The target is an Hpt domain-containing protein from Eggerthellaceae.

Target sequence: MDMQAFYQSVQADLNDVLALYKTPERVHKYVRSALHDKAFRLLDDAMARKDWVAGFKQAHTVKGMCQNLCLGIFTEKVIDLVECLRGGNPDEEEALRAYDRVRQEHLRLLDLEEALS

Starting minibinder: SEEQEEEFEKLMEEAMDIYEEQEEKGEFDEEGFRKLIRLFFKIAELLNDEDFREFLKFLEKINRKAEEFDNYSASFFVKNFIDEIKEEIEEAQ

In silico complex, binder last:
């Protein structure tokens, strides 16, 4: 599995991110850094406490990293969560479903990145 | 070389101009920050020990401003790039 396959799995084009990052090795390093960022743990903690304001802050952080790395459908799922939490008074069921979609994709990408050796 | 030093100064001035424009706007917009990123990669190819310290100081300034703007995307990139530059200098020594 290589970075082209990784980007295909999120319905994105590696060439778009290479236009900025230049090499697949740099993209891989930054993707690995993003997937292991503490924002994900902090997001998980906030959603478990139903602290929507803290969850929004962490989801917004995750969104920024995803947009920078052009992570396709993962970015879209994170954006959905951010918009759901915006304002601090979301519909709870909708917020938890949006969060679950982000969490499931995050876990999938962690497994995929580990396989990229 | 003298040519590399002139190129470094030219690229640094261009990067500073873009940064100042973003600072005056009160945000790092996508287009402006992507221009900065392209310049960062070009500047990194020209570094020597003296230029490294100047460039690192500039990068740290940008990171602090990104945090001030609550722009985690920019801060995320700059922090990783600072680490990359530090690793490259350590390996060259």
């Amino acid at each position: 599995m290589d970075m082209q396959a990784f980007y295909q799995s999120v319905q994105a084009d590696l060439n778009d991110v290479l236009a900025l990052y230049k090499t697949p090795e740099r993209v891989h390093k930054y993707v690995r850094s993003a997937l292991h960022d503490k924002a994900f743990r902090l997001l998980d903690d906030a959603m478990a406490r139903k602290d929507w304001v803290a969850g929004f802050k962490q989801a917004h952080t995750v969104k920024g990293m995803c947009q920078n790395l052009c992570l396709g459908i993962f970015t879209e799922k994170v954006i959905d969560l951010v918009e759901c939490l915006r304002g601090g008074n979301p519909d709870e069921e909708e917020a938890l479903r949006a969060y679950d979609r982000v969490r499931q994709e995050h876990l999938r990408l962690l497994d995929l990145e580990e396989a990229l050796s | 070389s003298e040519e590399q030093e002139e190129e470094f100064e030219k690229l640094m001035e261009e990067a500073m101009d873009i940064y100042e424009e973003q600072e005056e706007k009160g945000e790092f917009d996508e287009e402006g920050f992507r221009k900065l990123i392209r310049l960062f990669f070009k500047i990194a190819e020209l570094l020597n020990d003296e230029d490294f310290r100047e460039f690192l100081k500039f990068l740290e300034k940008i990171n602090r401003k990104a945090e001030e703007f609550d722009n985690y995307s920019a801060s995320f990139f700059v922090k990783n790039f600072i680490d990359e530059i530090k690793e490259e200098i350590e390996e060259a020594q």

All structures and binding effects described here come from computational prediction rather than laboratory measurement.

In round 1, binder F77 rests against target Y21 and Y30, N80 touches Y30 and hydrogen-bonds to target S33, and A74 has no steady partner. In what direction, if any, would A74K, F77I and N80A move predicted binding?

Result: Sharply downward. K74 grazes target N68, I77 meets Y21 and N68, and A80 keeps only Y30. Losing the S33 bond and binder F81's backbone bond to Y30 may contribute.

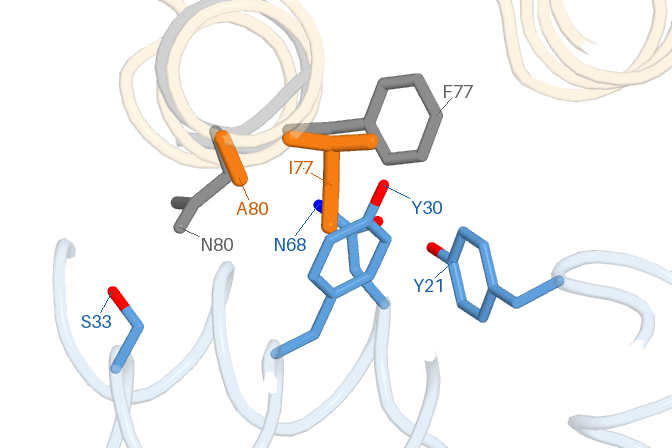
F77I and N80A near target Y21, Y30, S33 and N68, with old side chains gray, new ones orange and target residues blue. Only one of the repeated predictions is pictured each time, with dashes for its possible hydrogen bonds; only those that persist from model to model count as bonds in the text.

Binder F41 lies against target Y21, K22 and R26, while S73 touches target G64 and makes a backbone hydrogen bond to N68. Good or bad for predicted binding: F41W with S73Y?

Result: Bad. W41 trades Y21 for a hydrogen bond to target L20's backbone, and Y73 touches G64 and N68 without the bond. Either larger side chain may fit poorly.

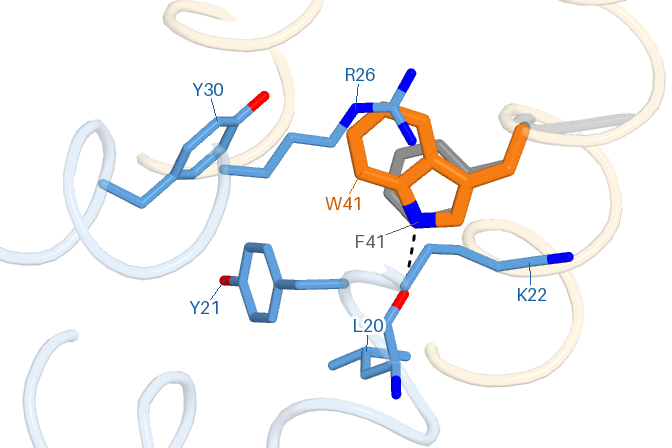
F41W beside target L20, Y21, K22 and R26.

Binder R53, on helix 3, has no lasting target contact. Is binding predicted to get worse or better with R53K?

Result: Most likely neither. Lysine keeps the charge and also stays off the target. The starting design remains the parent sequence.

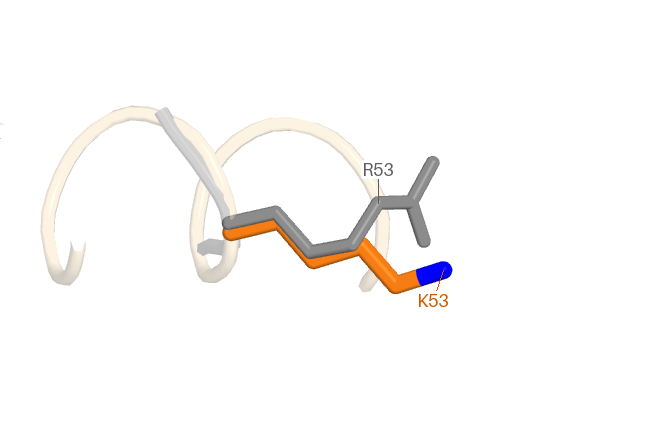
R53K, with no target residue close enough to draw.

Binder R38 brushes target L20, S73 sits against G64 and N68, and F76 nestles among target Y30, S33, A34, M65 and L69. Indicate whether R38L, S73T and F76S raise, lower or preserve predicted binding.

Result: They lower it greatly, leaving no reliable binding pose. Removing the well-surrounded F76 ring is a plausible cause, though untested alone.

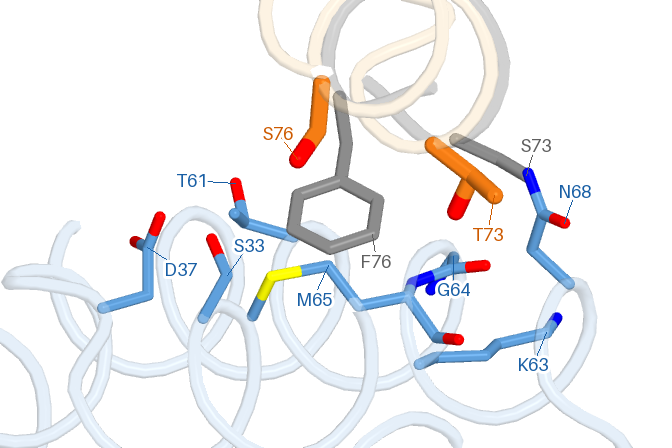
F76S and S73T laid onto the parent's pose, near target S33, G64, M65 and N68.

Binder Y72 covers target T61 and M65, while F41 and F77 share target Y21. What is the expected binding outcome of F41Y, Y72A and F77Y?

Result: Probably much diminished binding, with no dependable placement. Burying new hydroxyls or losing the Y72 ring could be costly.

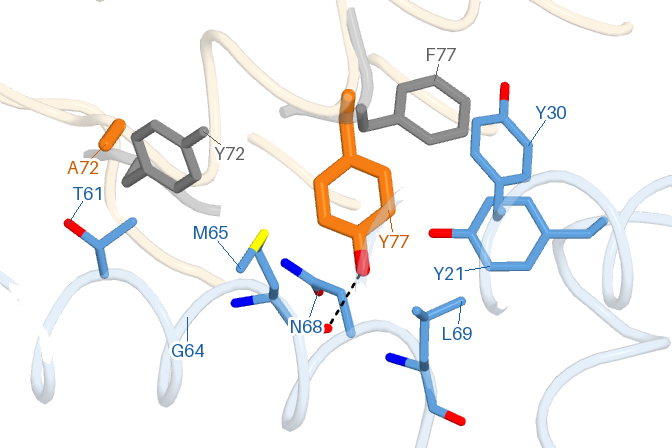
F77Y and Y72A near target Y21, Y30, T61 and M65.

Binder I37 touches target L20, and E84 forms a salt bridge with target R26 and a hydrogen bond to Y30. Which way, if any, would I37V and E84W move predicted binding?

Result: Far downward, and the docking becomes uncertain. Tryptophan cannot supply the salt bridge, and valine may reach L20 less well.

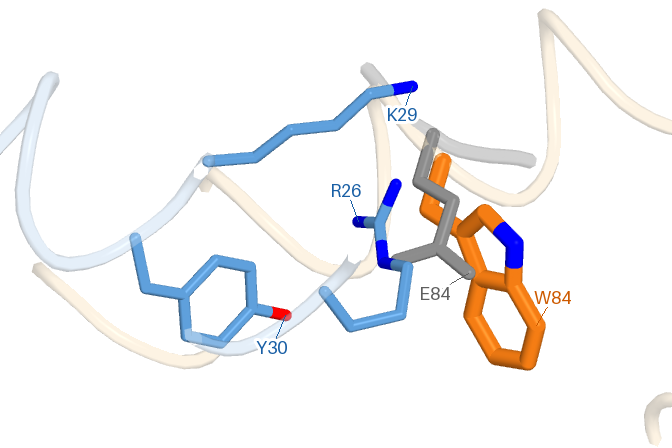
E84W beside target R26, K29 and Y30.

Binder K42 and A66 have no steady partners, and S73 meets target G64 and N68. Good or bad for predicted binding: K42D, A66L and S73A?

Result: Good, and this becomes the parent sequence. D42 and binder E45 both form salt bridges with target K22. A73 retains G64, L66 stays off the target, and binder Y72 loosens from T61. Reversing a positive charge near K22 probably helps, though the replacements share the credit.

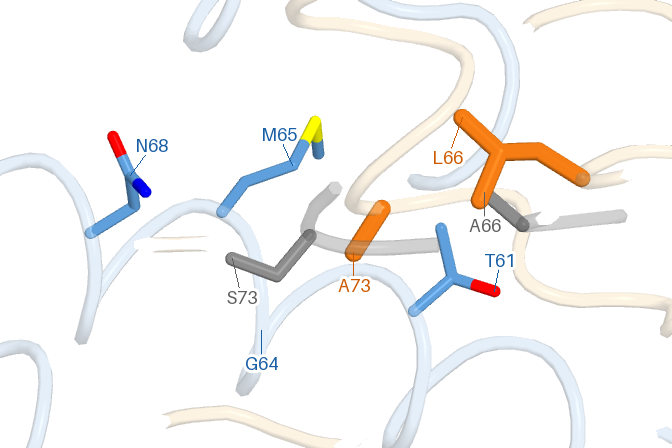
S73A and A66L, with target T61, G64, M65 and N68.

Binder E45 now pairs with target K22, F76 contacts target S33, A34 and M65, and F81's backbone bonds to Y30. Does predicted binding get worse or better with E45S, F76Y and F81W?

Result: Much worse, most likely, with no convincing complex. The lost charge or crowding by the larger aromatics could be responsible.

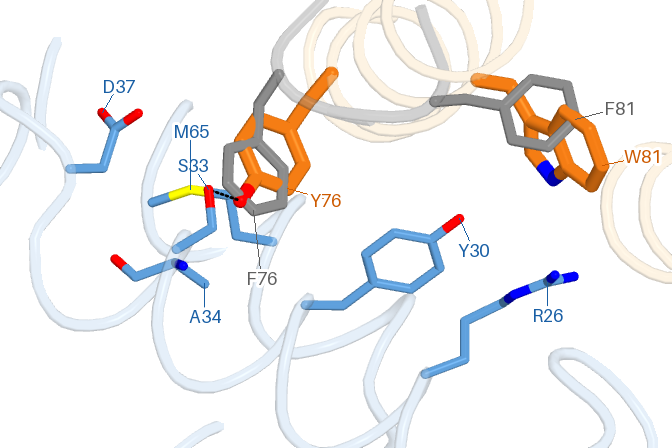
F76Y and F81W near target Y30, S33, A34 and M65.

Binder F41 spans target L20, Y21, K22 and R26, and A73 faces target G64. Indicate whether F41L and A73I raise, lower or preserve predicted binding.

Result: They lower it steeply. L41 loses L20 and Y21, I73 still touches G64, and binder F81's bond to Y30 disappears, although Y72 gains target D37 and T61. Leucine may underfill its site, or isoleucine may push the helix away.

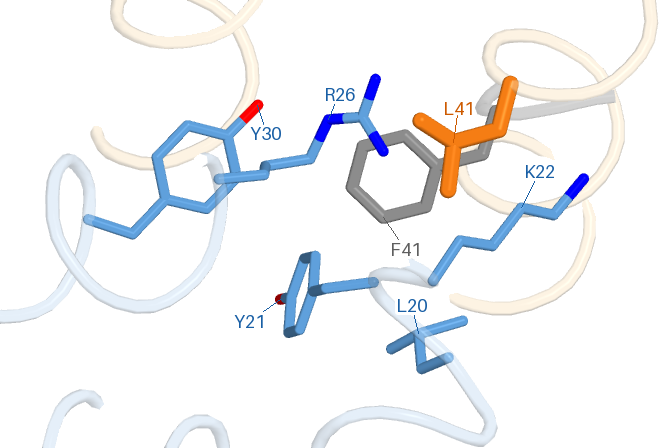
F41L beside target L20, Y21, K22 and R26.

Binder D42, on helix 2, pairs with target K22. What is the expected binding outcome of D42L?

Result: Probably diminished binding. Leucine finds no partner, and binder F41 and E45 also lose K22. The aspartate appears to hold this lysine where its neighbours can reach it.

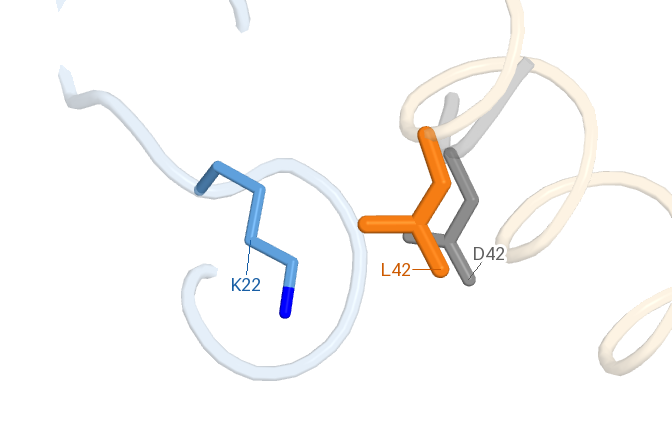
D42L near target K22.

Binder Y72 only skims target K57 and T61. In what direction, if any, would Y72E move predicted binding?

Result: It stays about where it is, and the replacement is not kept. E72 touches T61, and both it and binder D70 form salt bridges with K57. Exposed charge pairs may gain little over interacting with water.

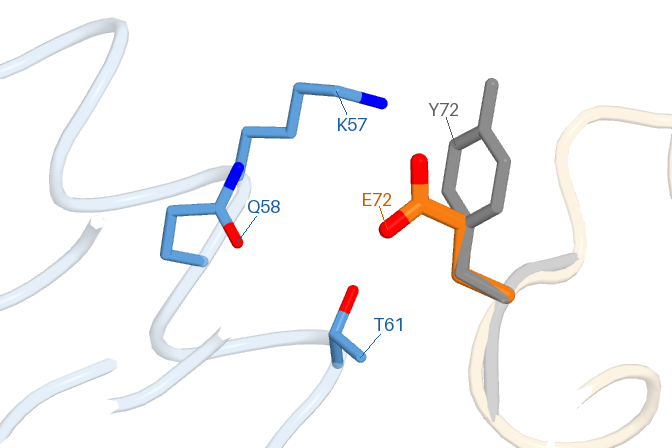
Y72E near target K57, Q58 and T61.

Binder E45 pairs with target K22, and F76 sits against target S33, A34 and M65. Good or bad for predicted binding: E45L with F76H?

Result: Very bad. H76 keeps those neighbours and adds hydrogen bonds to S33 and the A34 backbone, but L45 has no partner, and binder F41 and D42 lose K22. Disruption around K22 or burial of a more polar ring could explain it.

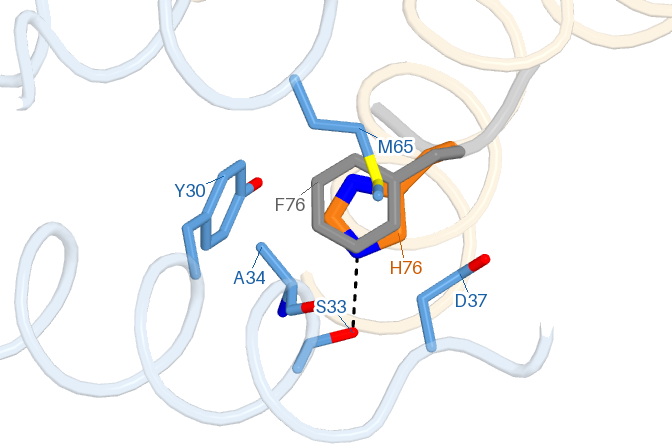
F76H among target Y30, S33, A34 and M65.

Binder F33 grazes target N68, and F41 covers target L20, Y21, K22 and R26. Is binding predicted to get worse or better with F33W and F41K?

Result: Far worse, most likely, with no trustworthy pose. Lysine removes the ring and brings positive charge near K22 and R26, although W33 may also contribute.

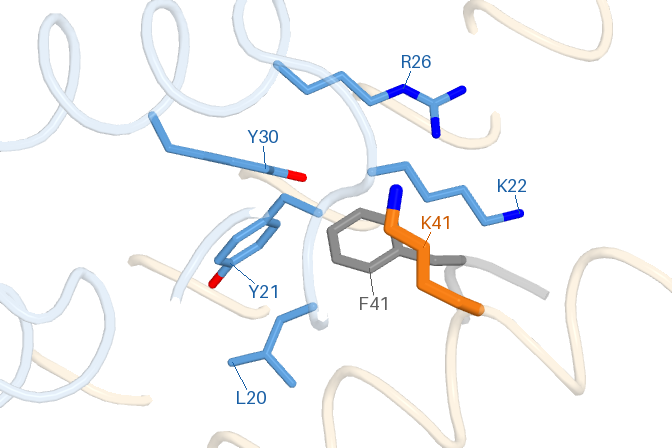
F41K near target L20, Y21, K22 and R26.

Binder E84, on helix 4, links to target R26 and Y30. Indicate whether E84D raises, lowers or preserves predicted binding.

Result: It lowers it sharply. D84 keeps the Y30 bond but pairs with target K29 instead of R26, while binder F41 loses L20 and E45 loses K22. The charge is unchanged, so glutamate's longer reach seems to matter.

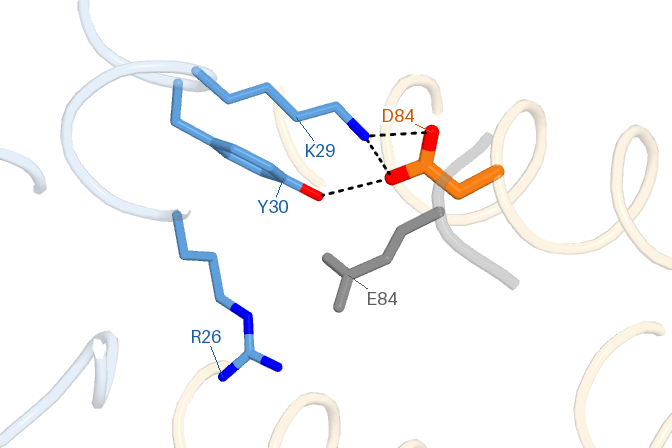
E84D beside target R26, K29 and Y30.

Binder F77 leans on target Y21 and Y30. What is the expected binding outcome of F77I alone?

Result: Probably improved binding, and it is carried forward. I77 keeps both tyrosines and adds target N68, while binder A73 gains M65 and a backbone bond to N68. The smaller side chain may let helix 4 settle closer. This points to A74K or N80A in round 1, though the parent sequence differed.

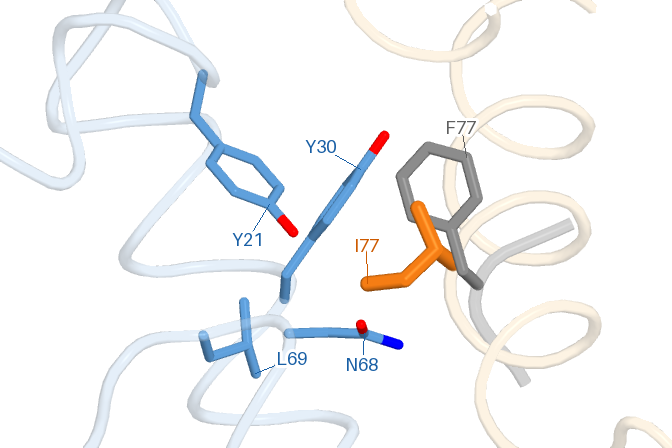
F77I among target Y21, Y30, N68 and L69.

Binder I37 touches target L20, and loop residue N71 has no steady partner. Which way, if any, would I37L and N71D move predicted binding?

Result: Upward, and both join the parent sequence. L37 reaches L20 and Y21, while D71 makes no lasting contact. Binder Y72 gains target T61 and a hydrogen bond to target D37, though A73 loses M65. Leucine's shape may fit better, but its effect is not isolated.

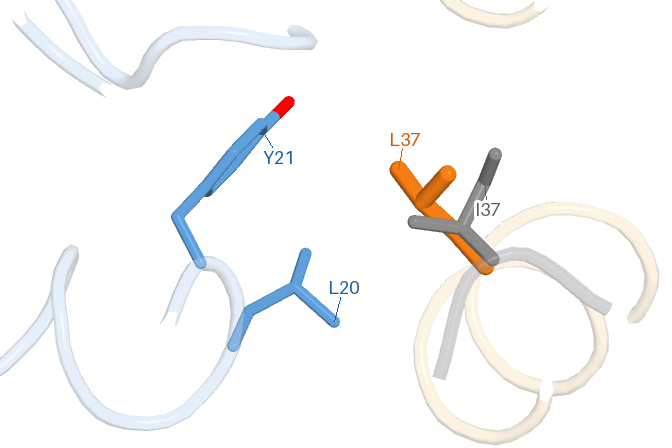
I37L beside target L20 and Y21.

Binder F33, on helix 2, makes only glancing contact with target N68. Good or bad for predicted binding: F33L?

Result: Bad. L33 has no steady target contact. So faint a loss hardly explains the drop, and the ring may instead support the binder's own fold.

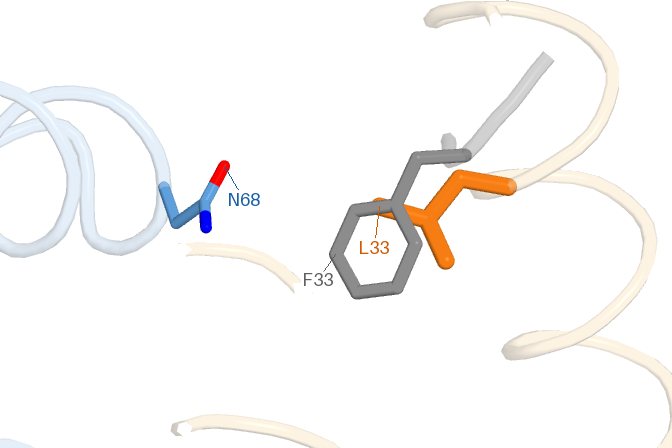
F33L near target N68.

Binder R34 brushes target L20, F41 spans L20, Y21, K22 and R26, and Y72 meets target D37 and T61. Does predicted binding get worse or better with R34K, F41H and Y72K?

Result: Much worse, most likely, and no pose is well supported. Histidine may be too polar for position 41, but the other replacements cannot be excluded.

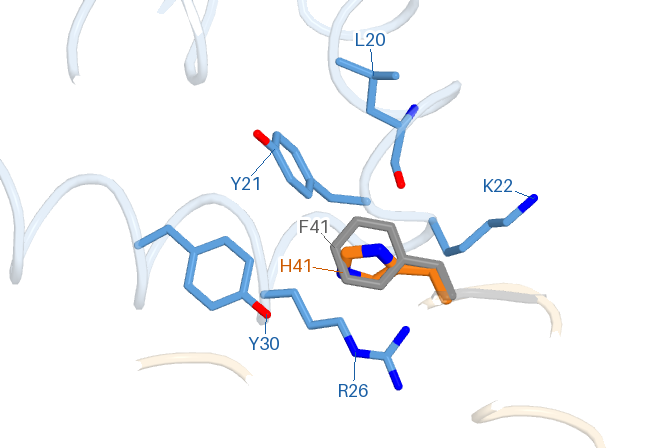
F41H near target L20, Y21, K22 and R26.

Binder N80 touches target Y30 and hydrogen-bonds to target S33, and F81's backbone bonds to Y30. Indicate whether N80F and F81Q raise, lower or preserve predicted binding.

Result: They lower it greatly, leaving the placement uncertain. F80 cannot make asparagine's side-chain hydrogen bond, and Q81 may weaken the binder's hydrophobic packing.

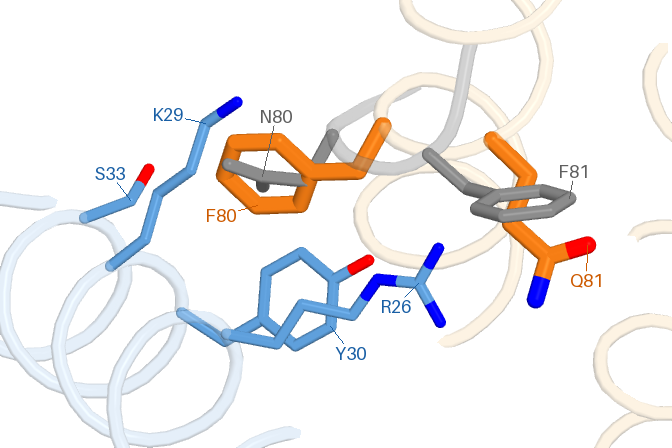
N80F and F81Q near target R26, K29, Y30 and S33.

The best design comes from round 16 and carries I37L, K42D, A66L, N71D, S73A and F77I. It has a confidently modelled interface and is predicted to bind far better than the start.

Final sequence: SEEQEEEFEKLMEEAMDIYEEQEEKGEFDEEGFRKLLRLFFDIAELLNDEDFREFLKFLEKINRKLEEFDDYAASFIVKNFIDEIKEEIEEAQ

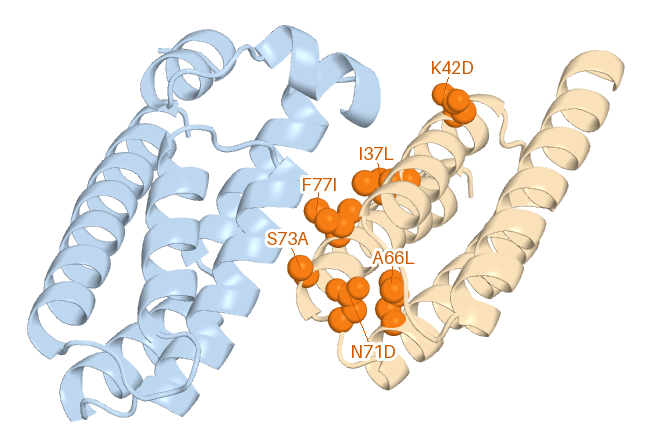
The final complex, with the target pale blue, the binder pale orange and the changed side chains as orange spheres.

On binder helix 2, the predictions favor leucine at 37 against target L20 and Y21, phenylalanine at 41 across L20, Y21, K22 and R26, and aspartate at 42 for K22. Phenylalanine at 33 is also worth keeping.

On helix 4, they favor a small residue at 73 facing target G64, phenylalanine at 76 against target S33, A34 and M65, and isoleucine at 77 against Y30, N68 and L69. N80 bonds to S33, F81's backbone bonds to Y30, and glutamate at 84 reaches R26 and Y30. Y72 meets target D37 and T61, although glutamate did about as well there in an earlier parent.

The predictions argue against shortening E84 or removing the acidic side chains near target K22. They also disfavor replacing F41 or F76 and adding bulk at 73, though those changes were only tried in combinations. Extra salt bridges or hydrogen bonds do not by themselves ensure better predicted binding.